Changes to a minibinder against a bacterial MBL fold metallo-hydrolase

The target was an MBL fold metallo-hydrolase from bacteria.

Target sequence: MFDFATPTINEITPDVFRIGCYAQGLDLQFNYFLVRDDAPLLFTTGFKSSFPLVHKAVAQVMDAADLRYIAFSHFESDECGALNQWLEVAPEAEPVCSLVSAMININDFAIRPPKGMVDGDQLNTGKYQYRFCSIAQLPHGWDAGLLYEQTQGTLFCSDLFHQGGNPDALTESDLSEQVLTAMQQMQAGPLADYMPYTNQTDRILNRLADLKPKTLAIMHGSSFTGNGEQAFRDLSTAMKTVFG

Starting minibinder sequence: MELTEHQQESLVSQIDEWADNAQGRANPDVKRLVRLVAEDLEETGASEDLLRRSRKVQKRFFG

Co-folded model of the target and the binder:
């Protein structure tokens, strides 16, 4: 369906690999994050139709059969569309998602039961310990959650900090301009109001800022290393301006 | 799916918080979640505190 360029693979922080898939027709990157550890984890599955492409890229880093966790932020086709394909090639893997998503979607959708998580739950991959952060309706849907690696400060951000185009895999530069541009374009087009701003949005974003993440693993656009706290404070301000 | 007491507490608190949000009160997936949680609490014989809180939350979503 989409015309993807050859995937790029970058180790953006120790043991975290970004697989970047640029869709030329959409002028948009779809990124996947692979954690190399005793119990390896893939954050986001991608579209079902993208599975062969992403599977081949994962094989350059590790045997996909060794995956133990297939994680995603929320029930959407580019987040969990290939979930069952990954579960078939990785027989020991289990889905990892919010308990909300497990109850309303994944218990029915997945070929094996998910590990449904609530805010503050821990997931250990071996060397690394992840904290599950419930983010509810942010950016959209009511089942969203993120994983935060507590030692190196890596947050898997899903759709937060969305950027268009085909930027570099990792930057230390402030993302604020690119992120604001993308939000303004979304609000000006057919996806207006797709990302609701609610009485809880500021609190959720400030709680994520309080984690002081060093690396932001971003599903669309460049990943970021630097002052993640400030990035989230700036994001909260920008979202209030554009969607509030 | 059989929920632990920790999971029950977390979900009841979460949906109660969402009841303060008009978009949450109107959302069909959130409403379905409220029903699923209530069913689990009844089936597992949850604490009277959780059952009472769940009934109050249901009223906020369904009248």
């Amino acid at each position: 369906m989409f015309d993807f360029a050859t995937p790029t693979i970058n180790e953006i922080t120790p043991d975290v690999f970004r697989i970047g898939c640029y869709a030329q027709g959409l002028d948009l990157q779809f990124n996947y994050f692979l954690v190399r550890d005793d119990a390896p984890l893939l954050f986001t599955t991608g579209f079902k139709s993208s599975f062969p492409l992403v599977h081949k890229a994962v094989a350059q880093v590790m045997d996909a059969a060794d995956l133990r966790y297939i994680a995603f932020s929320h029930f959407e086709s580019d987040e969990c569309g290939a979930l069952n394909q990954w579960l078939e090639v990785a027989p020991e893997a289990e889905p990892v998602c919010s308990l909300v998503s497990a109850m309303i979607n994944i218990n029915d959708f997945a070929i094996r039961p998910p590990k449904g998580m609530v805010d503050g739950d821990q997931l250990n991959t071996g060397k690394y310990q992840y904290r599950f952060c419930s983010i509810a309706q942010l950016p959209h849907g009511w089942d969203a959650g993120l994983l935060y690696e507590q030692t190196q400060g890596t947050l898997f951000c899903s759709d937060l900090f969305h950027q268009g185009g085909n930027p570099d895999a990792l930057t230390e530069s402030d993302l604020s301009e690119q992120v604001l541009t993308a939000m303004q374009q979304m609000q000006a087009g057919p996806l207006a109001d797709y990302m609701p701003y609610t009485n809880q949005t500021d609190r959720i974003l400030n709680r994520l800022a309080d984690l002081k993440p060093k690396t932001l693993a971003i599903m669309h656009g460049s990943s970021f290393t630097g002052n993640g706290e400030q990035a989230f404070r700036d994001l909260s301000t920008a979202m209030k301006t554009v969607f509030g | 799916m059989e929920l632990t007491e920790h999971q029950q507490e977390s979900l009841v608190s979460q949906i109660d918080e969402w009841a303060d949000n008009a978009q949450g009160r109107a959302n069909p997936d959130v409403k379905r979640l409220v029903r699923l949680v209530a069913e689990d609490l009844e089936e597992t014989g949850a604490s009277e505190d959780l059952l009472r809180r769940s009934r109050k939350v249901q009223k906020r979503f369904f009248g």

The structures and outcomes described here are all computed predictions, and none has been tested experimentally.

Step 1. The binder received three changes: L to E at position 3, Q to M at position 7 and L to V at position 11. Their predicted consequence was greatly weakened binding relative to the starting design, which remained the incumbent. Binder L3, in the N-terminal loop, and L11, in helix 1, had both rested on target L99 and M103, while Q7 lay against L99. The variant could not be placed reliably on the target. A carboxylate and a shorter side chain were plausibly poor substitutes for two leucines on a hydrophobic patch, but no single change could be blamed.

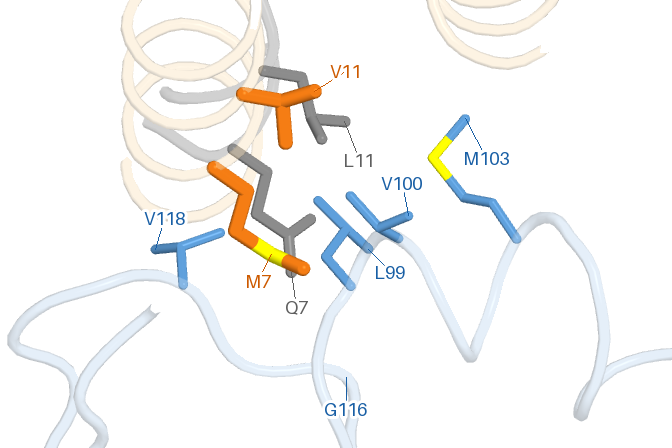
L to V at position 11 and Q to M at position 7 near target L99, V100 and M103, with old side chains gray, new ones orange and target residues blue. The close-ups each come from a single predicted structure, whose polar contacts are dashed; the text follows the consensus of the predictions, so the two can differ.

Step 2. In terms of predicted binding, G to A at position 24 made the binder superior to the incumbent. The glycine, in helix 2, had only grazed target W142, whereas the alanine packed against it. Binder N21 also gained a hydrogen bond to target N199. The methyl group probably filled a small space beside the indole ring, and alanine may also have steadied the helix. This variant became the incumbent.

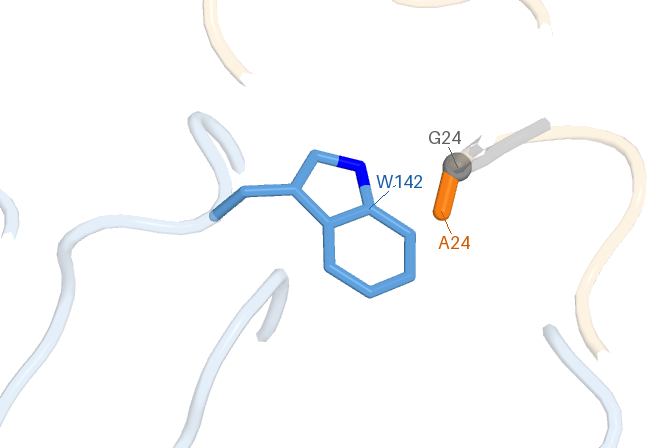
G to A at position 24, beside target W142.

Step 3. With Q to S at position 14, A to M at position 24 and R to L at position 32 in place, the binder was predicted to underperform the incumbent by a wide margin. Serine lost the hydrogen bond that Q14, in helix 1, had made to target S134. In helix 3, leucine still touched target I104 but could not replace the hydrogen bond from R32 to its backbone. Methionine stayed on target W142, which binder L33 now reached too, but binder W18 left target A136, and binder N21 lost its contacts with target W142 and T198. Crowding near W142 or the missing backbone bond may have been responsible. None of the changes was kept.

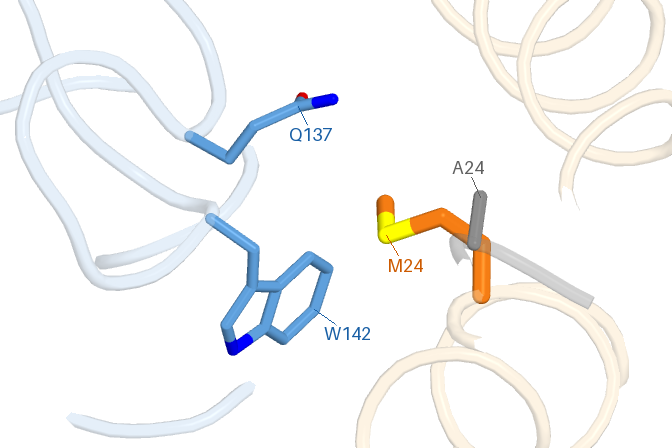
A to M at position 24, with target Q137 and W142.

Step 4. With S to A at position 10, Q to L at position 14 and E to P at position 17, all in helix 1, the modelled association with the target improved. Alanine lay on target V118, as serine had. Leucine gave up the hydrogen bond to target S134 and only brushed V100, S134 and A136, while proline traded a salt bridge with target R203 for packing against Q200. Binder Q23 settled on target P196, although binder N21 lost its contact with target W142 and its hydrogen bonds to T198 and N199. A less polar helix face may have suited this surface, but the contacts did not clearly explain the gain or show which change supplied it. All three were carried forward, together with A24, in the new incumbent.

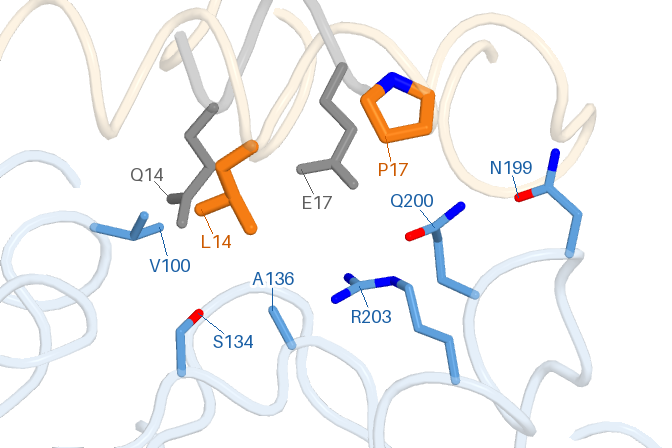
E to P at position 17 and Q to L at position 14, with target V100, S134, A136, Q200 and R203.

Step 5. D to T at position 16 on the binder left predicted binding essentially flat against the incumbent. Neither side chain made a lasting contact with the target from this helix 1 position, which probably explained why removing the charge mattered so little. The incumbent kept D16.

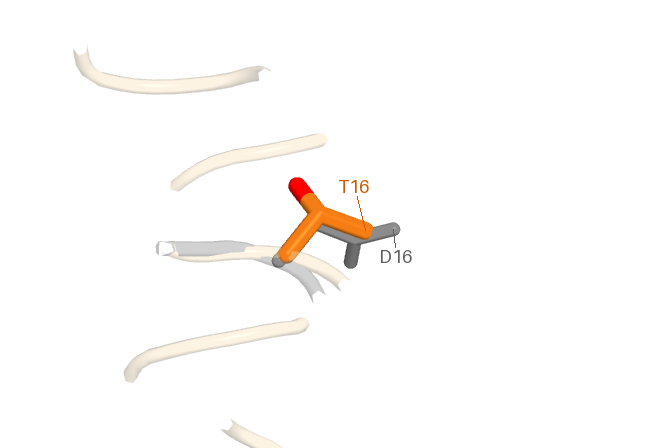
D to T at position 16, with no target residue near enough to be drawn.

Step 6. The computed consequence of L to G at position 36 was much weaker binding. The leucine, in helix 3, had packed against target M103, and glycine had no side chain with which to do so. The contact between binder Q23 and target P196 disappeared as well. This single change showed that the position mattered, presumably because leucine helped bury the methionine, though glycine may also have loosened the helix. L36 was retained.

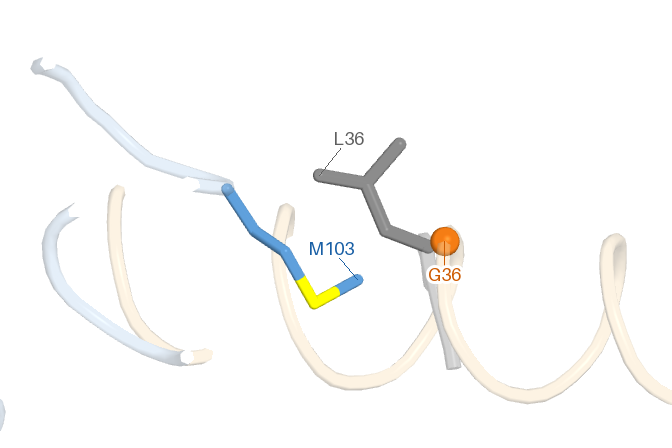
L to G at position 36, next to target M103.

Step 7. As far as binding the target went, Q to L at position 7, P to H at position 17 and R to F at position 32 were predicted to make the binder far inferior to the incumbent. The original residues had touched target L99, Q200 and I104, respectively. No trustworthy complex emerged for the variant, so its contacts could not be read. Phenylalanine could not have supplied the arginine's hydrogen bond to the I104 backbone, which was one possible cause. The incumbent stood.

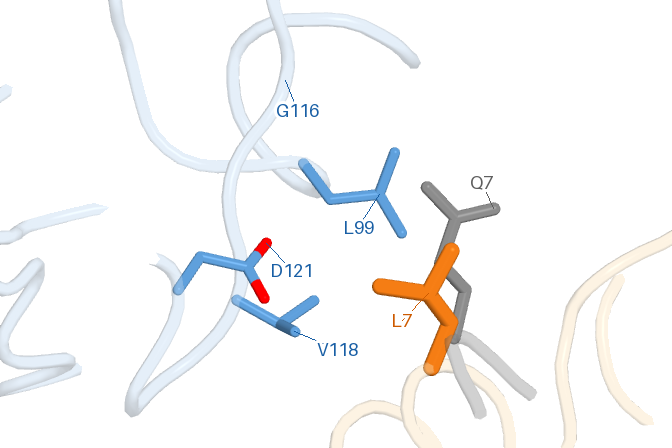
Q to L at position 7, with target L99, G116, V118 and D121.

Step 8. Carrying Q to D at position 7, P to E at position 17 and Q to A at position 23, the binder appeared in the prediction to bind less well than the incumbent. Aspartate still touched target L99 but brought its negative charge close to target D121, a likely source of repulsion. In helix 2, alanine lost the glutamine's packing on target P196 and only skimmed W142 and T198. Glutamate recovered the salt bridge to target R203 in place of the Q200 contact, binder M1 reached target A102 and N107, and binder N21 returned to W142. These additions evidently did not compensate, and the changes were dropped.

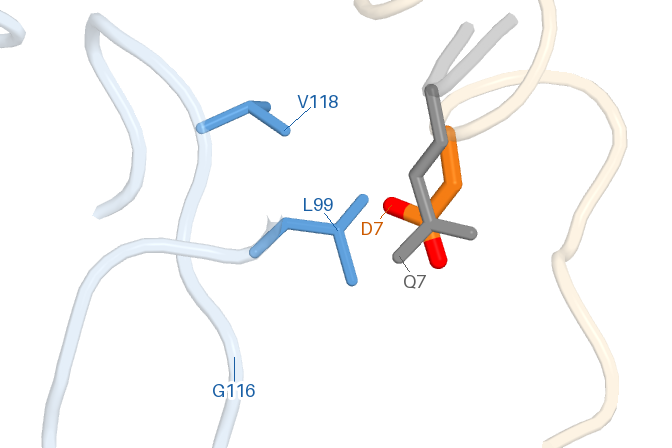
Q to D at position 7, with target L99, G116 and V118.

Step 9. With D to S at position 20, N to V at position 27 and L to K at position 36, the computed association deteriorated sharply. Serine lost a marginal contact with target N199, and valine, in a loop, made fuller contact with target W142 than asparagine had. Lysine still lay against target M103, but binder L3 and L33 both came away from that methionine. A charged group may have disturbed the hydrophobic cluster there, although the lysine was not tested alone. The incumbent was unchanged.

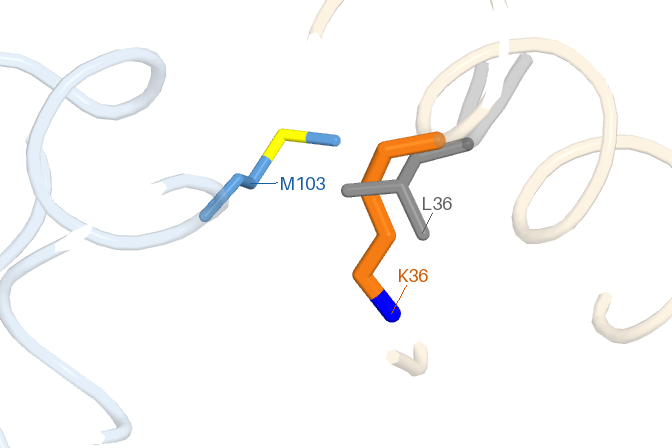
L to K at position 36, beside target M103.

Step 10. H to Y at position 6, L to V at position 11 and V to W at position 30 on the binder sent predicted binding far below that of the incumbent. Much of the local chemistry looked attractive. Tyrosine kept the contact with target V118 and added a hydrogen bond to D121, tryptophan stayed on target W142 and bonded to its backbone, and binder W18 reached target Q137, T198 and Q200. However, V11 touched only target L99 and no longer M103, while binder P17 and Q23 left target Q200 and P196. The larger rings and shorter valine may have shifted the binder into a poorer fit despite the new hydrogen bonds. The variant was set aside.

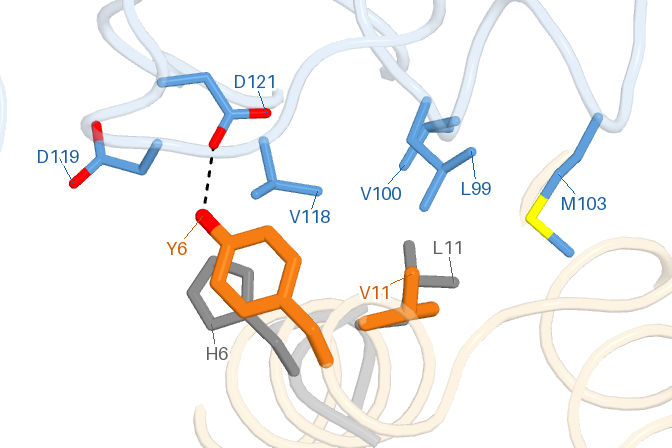
H to Y at position 6 and L to V at position 11, with target L99, M103, V118 and D121.

Step 11. The predicted result of A to I at position 10, L to S at position 11 and R to I at position 32 was a severe weakening of binding. In the incumbent, A10 had rested on target V118, L11 had spanned target L99 and M103, and R32 had held target I104. The variant's placement was too uncertain to assign contacts. A small polar serine on the hydrophobic patch and the loss of the arginine's hydrogen bond were both plausible liabilities. Nothing was carried forward from this step.

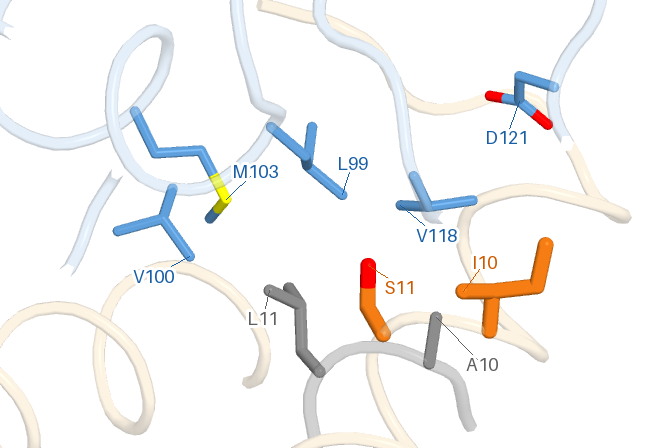
L to S at position 11 and A to I at position 10, with target L99, V100, M103 and V118.

Step 12. In terms of expected binding, Q to Y at position 7, A to S at position 10 and R to V at position 32 left the binder greatly inferior to the incumbent. No dependable binding mode was found, so the fate of the contacts with target L99, V118 and I104 was unknown. Serine at position 10 had been compatible with the interface in the starting design, which cast more suspicion on the bulky tyrosine and on another hydrophobic replacement for R32. The incumbent stayed.

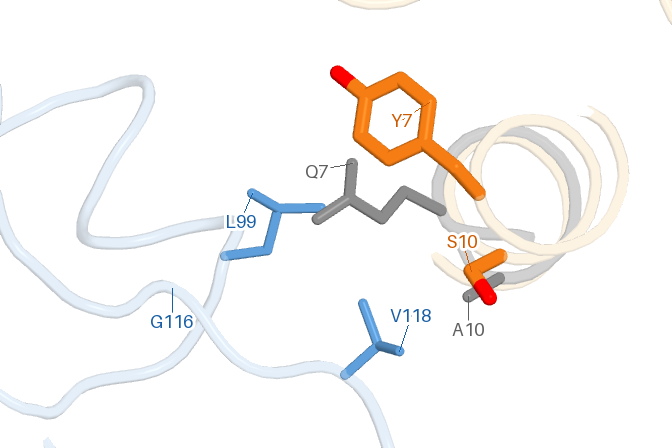
Q to Y at position 7 and A to S at position 10, with the variant laid onto the earlier design's pose near target L99, G116 and V118.

Step 13. With M to W at position 1, D to H at position 20 and L to M at position 33 in place, the binder was predicted to fall far short of the incumbent. Binder M1 had made only glancing contact with target L99 and N107, as had binder D20 with target N199. By contrast, L33 in helix 3 had nestled among target V100, M103 and I104. A more flexible methionine might have fitted that site poorly, but with three changes and no convincing docked structure, this remained a guess. The changes were discarded.

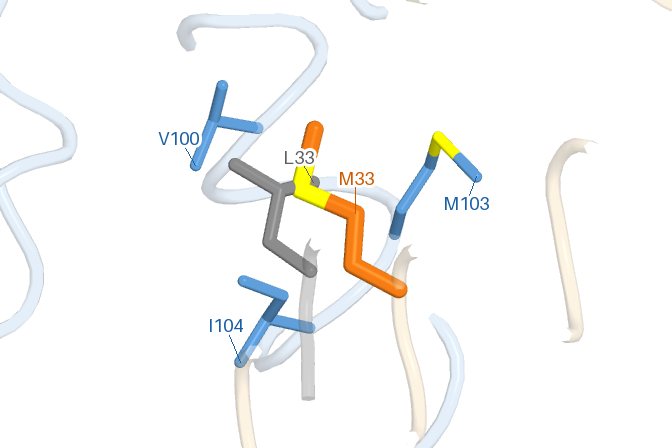
L to M at position 33, among target V100, M103 and I104.

Step 14. With L to R at position 11, the predicted association with the target deteriorated drastically. The leucine had covered target L99 and M103, and the arginine variant had no well-defined position on the target. This step isolated position 11, and the likely explanation was the cost of forcing a long, charged side chain onto a nonpolar surface. The incumbent kept L11.

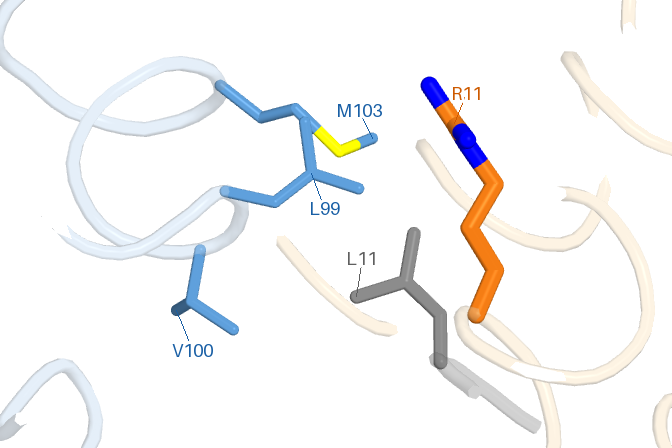
L to R at position 11, with the variant superposed on the earlier design's pose beside target L99, V100 and M103.

Step 15. A to Y at position 24 on the binder brought computed binding down steeply from the incumbent's level. An aromatic ring might have stacked on target W142, but the tyrosine lost the alanine's contact and found no stable partner. Binder L3, P17 and W18 also lost their contacts with target L99, Q200 and A136, respectively. New ones formed from binder M1, Q7 and D29 to target N107, the G116 backbone and W142. Such widespread rearrangement suggested that the ring was too large for the space and displaced the binder. A24 was retained.

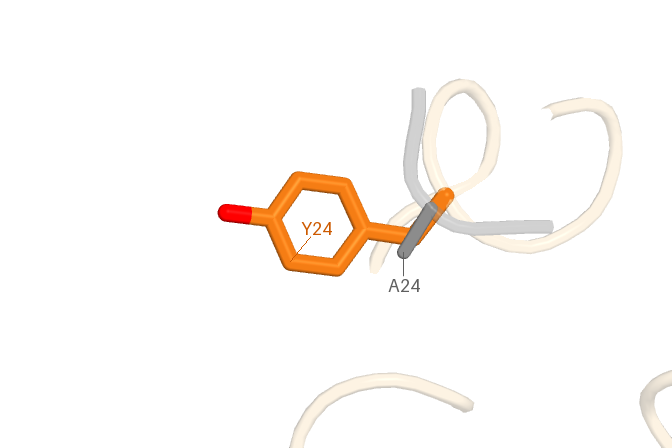
A to Y at position 24, with the old binder laid onto the new pose and no target residue near enough to be drawn.

Step 16. The modelled consequence of L to Y at position 11, L to F at position 14 and P to M at position 17 was far weaker binding. Binder L11 had sat on target L99 and M103, L14 had lightly touched target V100, S134 and A136, and P17 had met target Q200. The variant gave no credible arrangement to compare with these. Two aromatic rings about a turn apart may have overfilled this face of helix 1, although the loss of proline could also have contributed. The incumbent remained.

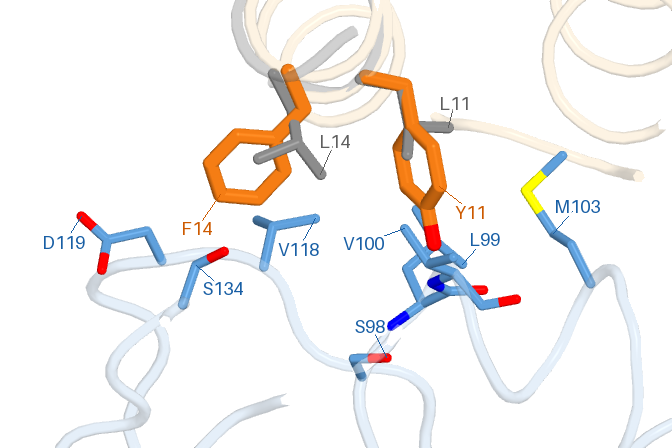
L to Y at position 11 and L to F at position 14, with the variant laid onto the earlier design's pose near target L99, V100, M103 and S134.

The best design overall was the one from step 4, which carried G to A at position 24 along with S to A at position 10, Q to L at position 14 and E to P at position 17. It was predicted to bind far better than the starting design, and its interface was modelled with confidence.

Final sequence: MELTEHQQEALVSLIDPWADNAQARANPDVKRLVRLVAEDLEETGASEDLLRRSRKVQKRFFG

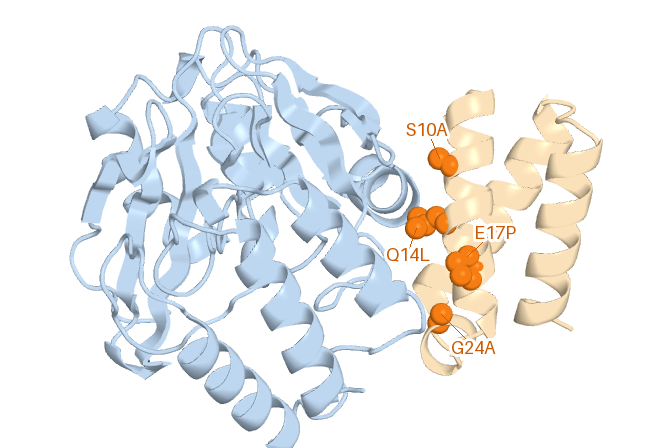
The whole final complex, with the target pale blue, the binder pale orange and the side chains that differ from the start shown as orange spheres.

The predictions favored a binder that covered the target's hydrophobic patch of L99, V100, M103 and I104 with leucines at positions 3, 11, 33 and 36. The evidence was firmest for L11 and L36, where single changes were very costly, whereas L3 and L33 were only changed alongside other residues. Beside these leucines, binder Q7 lay on target L99, and binder R32 both packed against target I104 and bonded to its backbone. Every variant that replaced either one fared worse, though neither was tested alone.

Around target W142, which binder W18 and V30 also contacted, the predictions favored a small nonpolar side chain at position 24, with alanine ahead of both glycine and tyrosine. They also favored binder A10, L14 and P17 as a set, running from target V118 to Q200, with binder H6 on V118 and Q23 on target P196. Position 16, off the interface, tolerated threonine. The things to avoid, on this evidence, were charged or shortened side chains on the hydrophobic patch, bulk at position 24, and probably an acidic residue near target D121. Extra hydrogen bonds or a salt bridge did not rescue predicted binding in variants that had lost packing elsewhere.